Residue replacements in a nanobody against a putative Flavobacteriaceae endonuclease

Target, the putative endonuclease: MKTYYVYILKCSDGSYYTDFTSNLDAKIEVHQSGKRSDLYTFQRGPVQLVFSAEFNVPMFAIAAKKQIGRWSKAKKEALINGEFNFSVHS

Starting nanobody, numbered sequentially rather than by an antibody scheme: QVKLEESGGGLVQAGGSLRLSCAASERTRSINAAAWFRQAPGAEREFVAVIFWSDGFTYYADSVKGRFTISRDNAKVTVYLQMNNLKREDTAVYFCAVGIATSSGRRVRLILYWGQGTQVTVSS

The predicted pose of the binder on its target:
Amino acid sequence: MKTYYVYILKCSDGSYYTDFTSNLDAKIEVHQSGKRSDLYTFQRGPVQLVFSAEFNVPMFAIAAKKQIGRWSKAKKEALINGEFNFSVHS
Amino acid sequence: QVKLEESGGGLVQAGGSLRLSCAASERTRSINAAAWFRQAPGAEREFVAVIFWSDGFTYYADSVKGRFTISRDNAKVTVYLQMNNLKREDTAVYFCAVGIATSSGRRVRLILYWGQGTQVTVSS
Repeated sequence: MKTYYVYILKCSDGSYYTDFTSNLDAKIEVHQSGKRSDLYTFQRGPVQLVFSAEFNVPMFAIAAKKQIGRWSKAKKEALINGEFNFSVHS
Repeated sequence: QVKLEESGGGLVQAGGSLRLSCAASERTRSINAAAWFRQAPGAEREFVAVIFWSDGFTYYADSVKGRFTISRDNAKVTVYLQMNNLKREDTAVYFCAVGIATSSGRRVRLILYWGQGTQVTVSS
């Protein structure tokens, strides 16, 4: 079963970048390379992987990327700092 | 571990409506989201809609947007799919799915658990 990732990078300017991929390690290497001028992370390196979530269905990952992408910077920081869990029900 | 029971499927005329329900069994813990998928004969399983538990965010496939509504009952782990203005293309087995976190913190793994499916047939 194929794995999909939603991830958050912290950029050198303190901004956060959220996206999804089927190959997290390769995608991080692309961002770190500094060679892709079409990417948000261009000239914002070095980047740091600060959150990831693995999914076994691609549309679930795509939906999660859209969910997280609407969050404020402060809400993303709260997740990263462990102030709430990505998946919690009570 | 997680058991899902779908209900509400059946035969309906084009233009009609159906409401699907999916009840999760007891002892569910770290639910991230609940979703509906569907599979027509000879096709791949297709995403329909998802609702995320933490913030109530919903997302729909373009083919059902404006016609289908996903919702949840916070007190019961129950998910609904209201299907309006049904079309022949909506004919499929509809599967409930629940995303469960198997880890926490800054590196989270989510696995979907699937129901057995309920048949929806839209006649012309």

The site spanned a target strand (Leu49 to Phe55), the helix carrying Met59, Phe60 and Gln67, and the tail from Phe84 onward. Initially, the binder's CDR3 paired with the strand, CDR2 lay against the helix, and CDR1 touched Phe60 and the tail. All structures and binding effects here were model predictions, not experimental findings. Each trial was compared with the parent sequence, meaning the best design up to that point.

1. The interaction made by the F52W, V108I variant was predicted to lose a great deal of strength against the parent sequence. Binder Phe52 had rested on the target helix at Ala63, Ala64 and Gln67, while Val108 paired with the strand. Both replacements added bulk, so crowding was plausible, but the variant had no reliable pose to inspect.

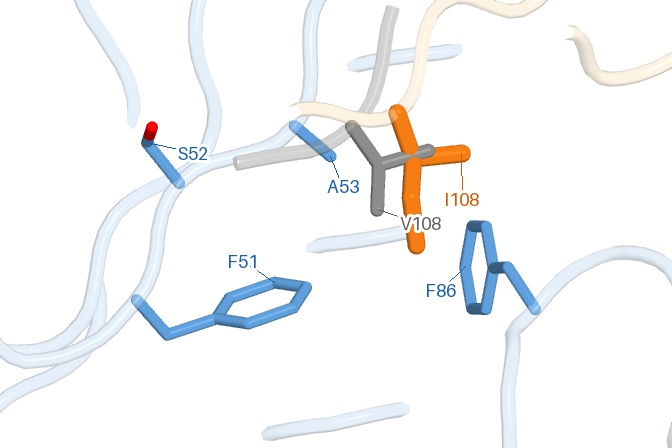
V108I near target Phe51, Ser52, Ala53 and Phe86, with the old side chain gray, the new one orange and target residues blue, as throughout. Only one of the repeated predictions is pictured each time, with dashes for its possible hydrogen bonds; a bond that most other predictions lack is treated as absent in the text.

2. With S54I and L112V, predicted binding became much tighter. In CDR2, Ser54 had only grazed the target, whereas Ile54 reached target Phe84, a good match for a hydrophobic side chain. In CDR3, the shorter Val112 kept leucine's contacts with target Val57 and Phe60 and added a backbone hydrogen bond to Asn56. Either could have driven the gain, and both were carried forward.

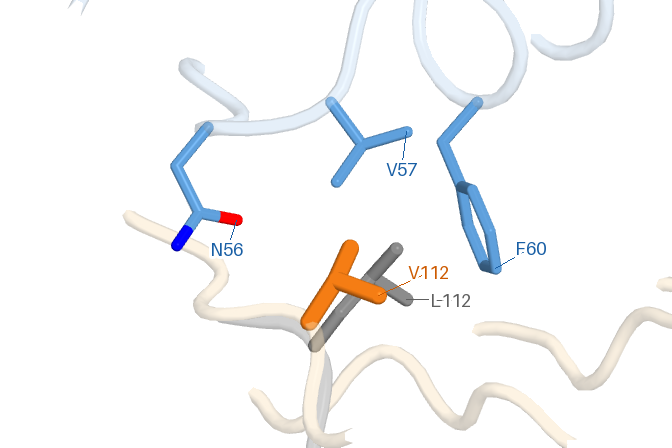
L112V beside target Asn56, Val57 and Phe60.

3. S30N and R106N on the binder left predicted binding about flat. Position 30 went from skimming the target's tail to having no steady contact. Asn106 kept arginine's backbone pairing with target Ser52 and its contact with Ile80, suggesting that the long, charged side chain was dispensable. The parent sequence stayed.

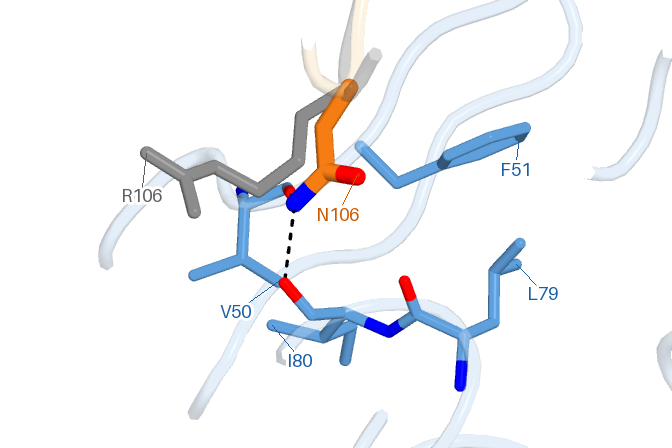
R106N among target Val50, Phe51, Leu79 and Ile80.

4. The G99R, R107Y variant's modelled interaction was far weaker than that of the parent sequence. Both CDR3 positions had made little contact. Now Arg99 met target Phe55 and Phe60, and Tyr107 met Leu49, but binder Ala33 and Ala97 lost Phe60. Placing a charge among aromatic rings may have been costly, though the tyrosine could also have contributed.

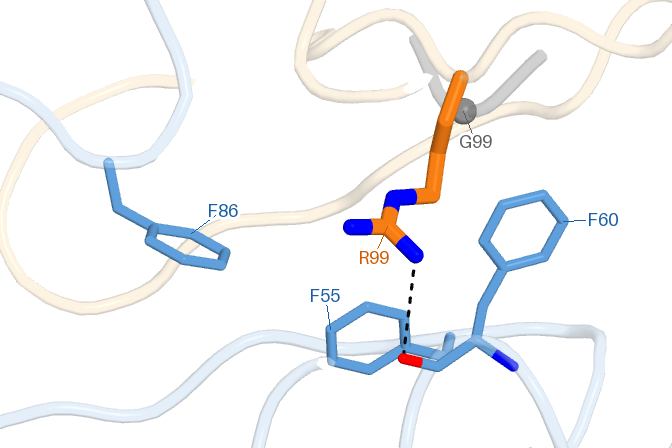
G99R near target Phe55, Phe60 and Phe86.

5. Introducing T28Q and V112F held predicted binding roughly steady. Gln28, like threonine, only brushed the end of the target's tail. Phe112 retained valine's contacts and extended to target Phe55, so this position appeared to accept a larger hydrophobic group without clear benefit. Neither replacement was kept.

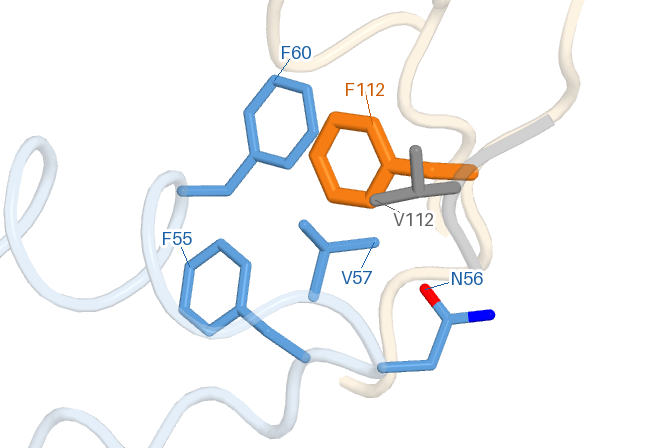
V112F with target Phe55, Asn56, Val57 and Phe60.

6. A35P and F57L sent predicted binding far below the parent sequence. Binder Ala35 had touched target Phe60, and Phe57 had lain across Lys66, Gln67 and Arg70. Proline removes a backbone hydrogen-bond donor and leucine lacks a flat ring, but with no trustworthy pose, either explanation was conjecture.

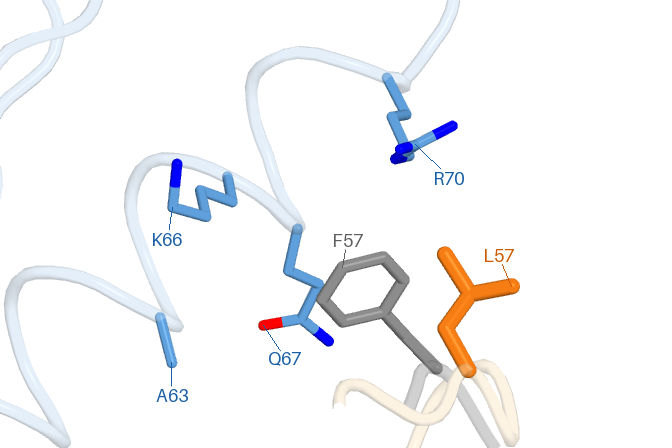
F57L laid onto the earlier design's pose, near target Ala63, Lys66, Gln67 and Arg70.

7. The F52W, A97V variant was computed to lose much of the interaction's strength. Trp52 reached target Phe55 and Phe86 and hydrogen-bonded to Gln67, while Val97 touched Phe60 as alanine had. However, binder Ile31 and Trp53 lost their hold on target Val88. Together with trial 1, this suggested that tryptophan was too large here, although it was never tested alone.

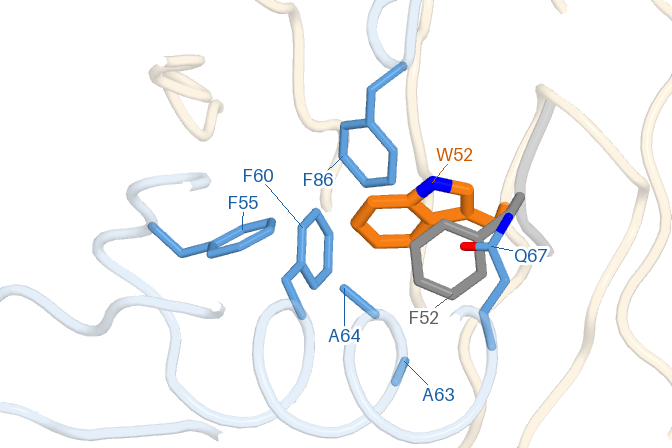
F52W among target Phe55, Phe60, Ala63, Ala64, Gln67 and Phe86.

8. With G105M and V108L, binding was expected to be much looser. Met105 reached target Gly82, where glycine had made hardly any contact, and Leu108 added Phe86 to valine's partners. Meanwhile, binder Leu110 lost Phe86 and Ile31 lost its backbone bond to Val88. The larger residues may have displaced existing contacts.

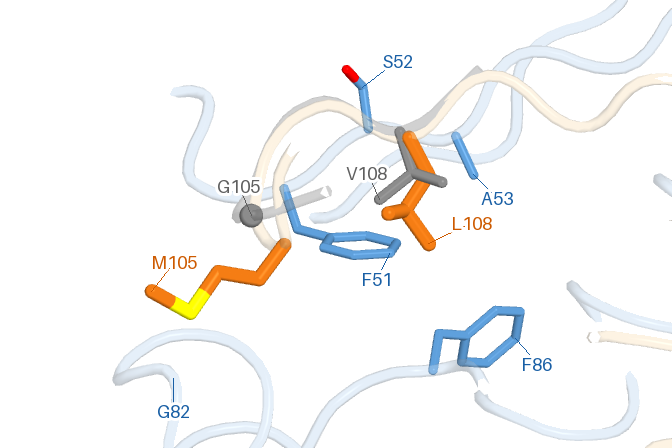
V108L and G105M near target Phe51, Ser52, Ala53, Gly82 and Phe86.

9. S30N and I54F brought predicted binding down relative to the parent sequence. Asn30 remained peripheral, and Phe54 touched target Phe84 just as isoleucine had. Since S30N had appeared in a neutral pair in trial 3, the phenylalanine was the likelier cause, but the contacts did not show why.

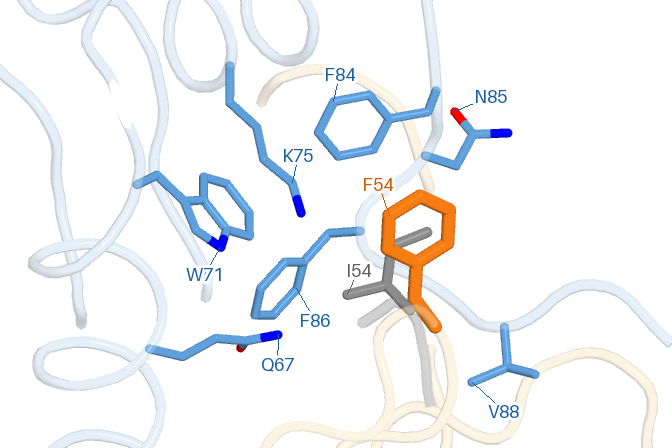
I54F near target Gln67, Trp71, Lys75, Phe84, Asn85, Phe86 and Val88.

10. The interaction of the G99W, G105W variant weakened sharply in the model. Trp99 met target Val57 and Phe60, whereas Trp105 found no lasting partner. The pose shifted, and binder Asn32 traded target Phe86 for Ser87 and Val88. Exchanging flexible glycines for large rings probably reshaped CDR3.

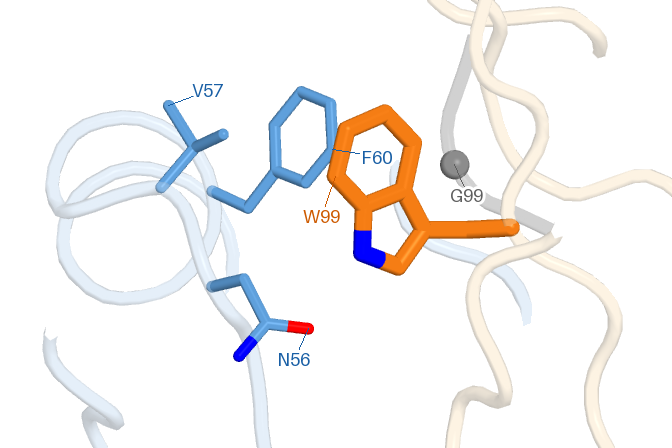
G99W beside target Asn56, Val57 and Phe60.

11. Introducing R27Q and A33I loosened predicted binding. Binder position 27 gave up a marginal contact with target Ser90, and Ile33 still touched Phe60. Binder Asp55 gained a salt bridge to Lys75, but Ile31 and Trp53 let go of Val88. Extra bulk at 33 may have nudged the loops away from the tail.

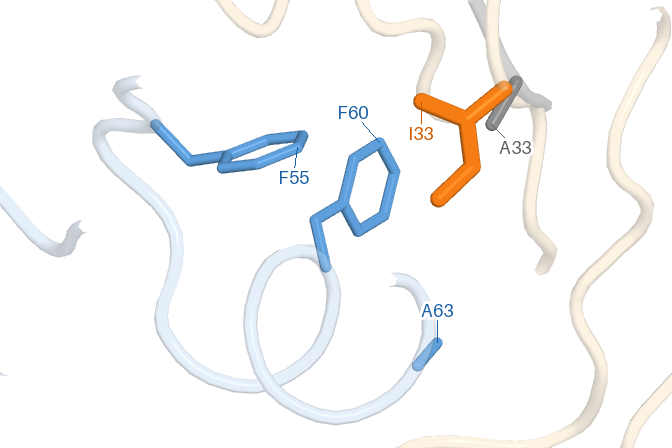
A33I near target Phe55, Phe60 and Ala63.

12. F57I and Y59K lowered predicted binding drastically. The original CDR2 rings had covered the helix around target Lys66; the new residues scarcely reached it, and the binder adopted a different pose. Aromatic faces suit the long aliphatic stems of lysine and arginine, whereas Lys59 brought positive charge to an already positive patch.

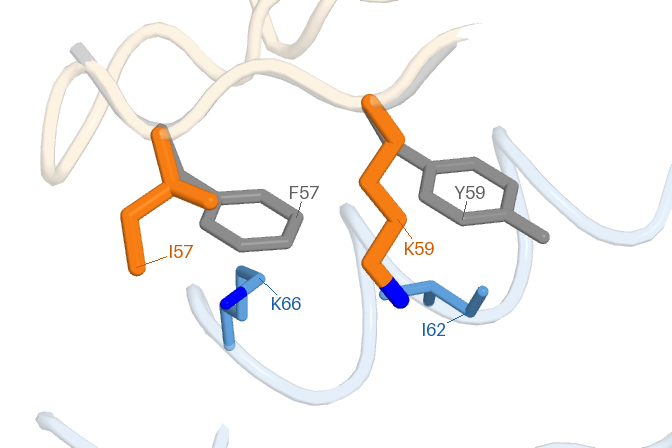
F57I and Y59K with target Ile62 and Lys66, the old binder laid onto the new pose.

13. The T28I, I31L variant gained predicted strength over the parent sequence. Unlike threonine, Ile28 formed a backbone hydrogen bond with target Ser90. Leu31 preserved isoleucine's backbone bond to Val88 and also touched Ser90, while binder Arg29 settled against His89. CDR1 seemed to align better with the tail, and the pair was carried forward.

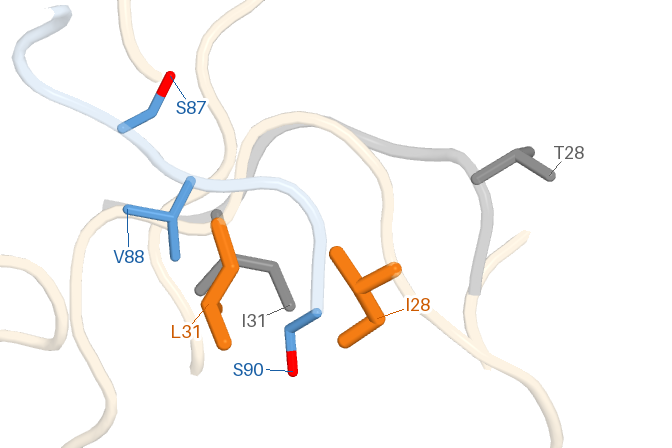
I31L and T28I along target Ser87, Val88 and Ser90.

14. With R29S and G99L, modelled binding stayed about the same. Ser29 exchanged arginine's packing against target His89 for a backbone hydrogen bond. Leu99 reached Phe55 and Phe60, but binder Ala33 and Ala97 lost Phe60. Position 99 thus appeared able to take a medium hydrophobic residue, though the pair was not adopted.

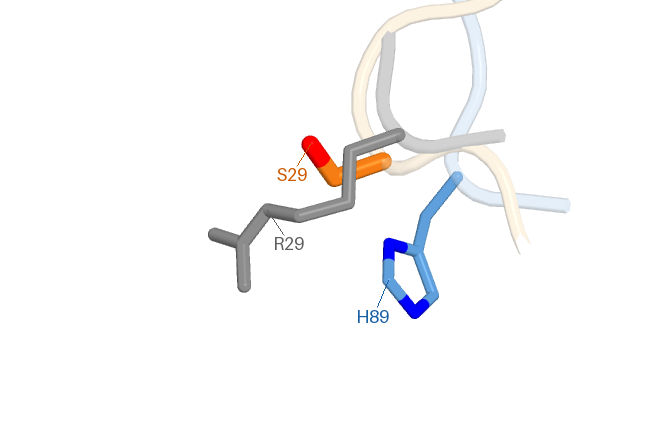
R29S beside target His89.

15. F57H and R107Q put predicted binding below the parent sequence. His57 hydrogen-bonded to target Arg70 but lacked phenylalanine's broad contact with Lys66, Gln67 and Arg70. Position 107 was marginal before and after, so the lost packing at 57 was the more likely explanation.

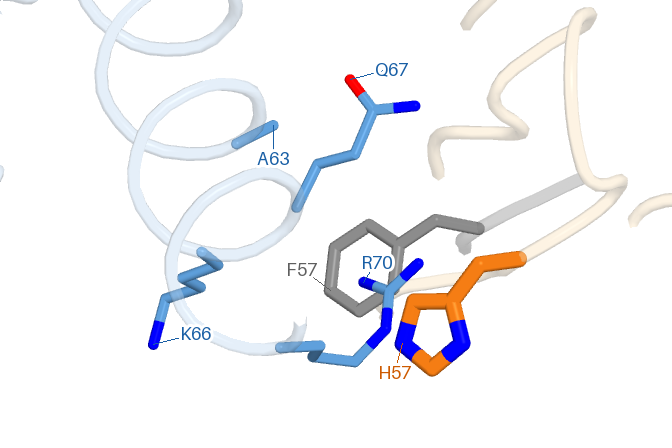
F57H near target Ala63, Lys66, Gln67 and Arg70.

16. The D55L, L110V variant roughly kept the computed strength of the parent sequence. Leu55 traded aspartate's hydrogen bonds to target Gln67 and Trp71 for hydrophobic contact with Trp71. Val110 retained its backbone pairing with Glu54 and contact with Phe55, but no longer reached Ala53 or Phe86. Gains and losses may have cancelled, and neither replacement was kept.

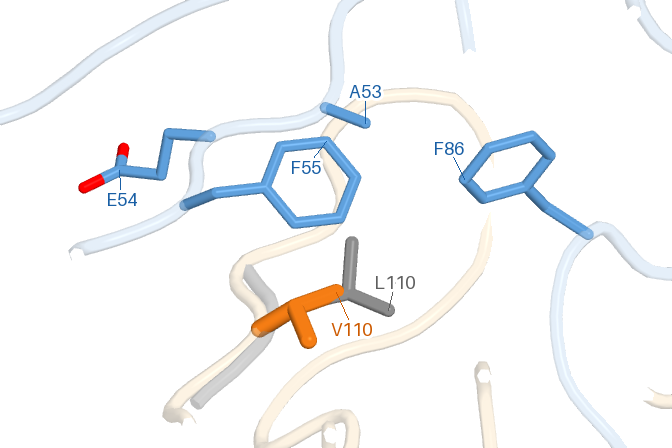
L110V with target Ala53, Glu54, Phe55 and Phe86.

The best design came from trial 13 and carried T28I, I31L, S54I and L112V. It was predicted to bind far better than the start, with a confidently modelled interface.

Final sequence: QVKLEESGGGLVQAGGSLRLSCAASERIRSLNAAAWFRQAPGAEREFVAVIFWIDGFTYYADSVKGRFTISRDNAKVTVYLQMNNLKREDTAVYFCAVGIATSSGRRVRLIVYWGQGTQVTVSS

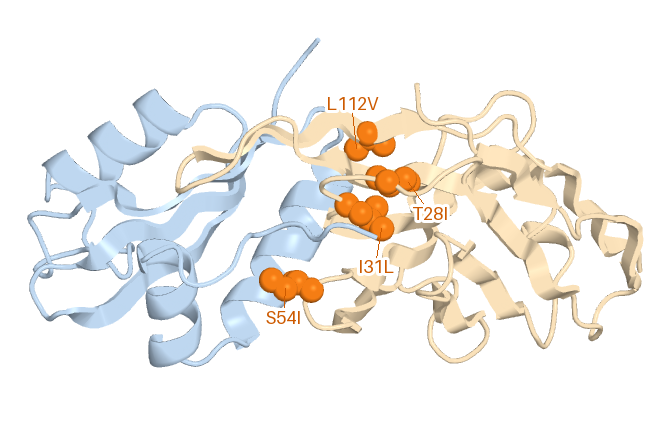
The final complex, with the target pale blue, the binder pale orange and side chains differing from the start as orange spheres.

For this target, the predictions favored backbone pairing on both flanks of a hydrophobic center. Binder residues 106, 108 and 110 paired with target Ser52 and Glu54, with valine preferred at 108. CDR1 followed the tail from Phe86 to Ser90, with Ile28 and Leu31 favored as a pair. Between them, target Val57, Met59 and Phe60 were covered by small Ala33, Ala35 and Ala97, framework Phe37 and Phe47, and a hydrophobic residue at 112. The helix suited Phe52, Phe57 and Tyr59, and target Phe84 suited Ile54.

The predictions argued against removing phenylalanine from 57, enlarging 52 or 108, replacing Gly105 with something bulky, or putting arginine or tryptophan at 99. Since replacements always came in pairs, these preferences remained inferences. New contacts often failed to help when they came at the expense of the binder's hold on Phe60 or the tail.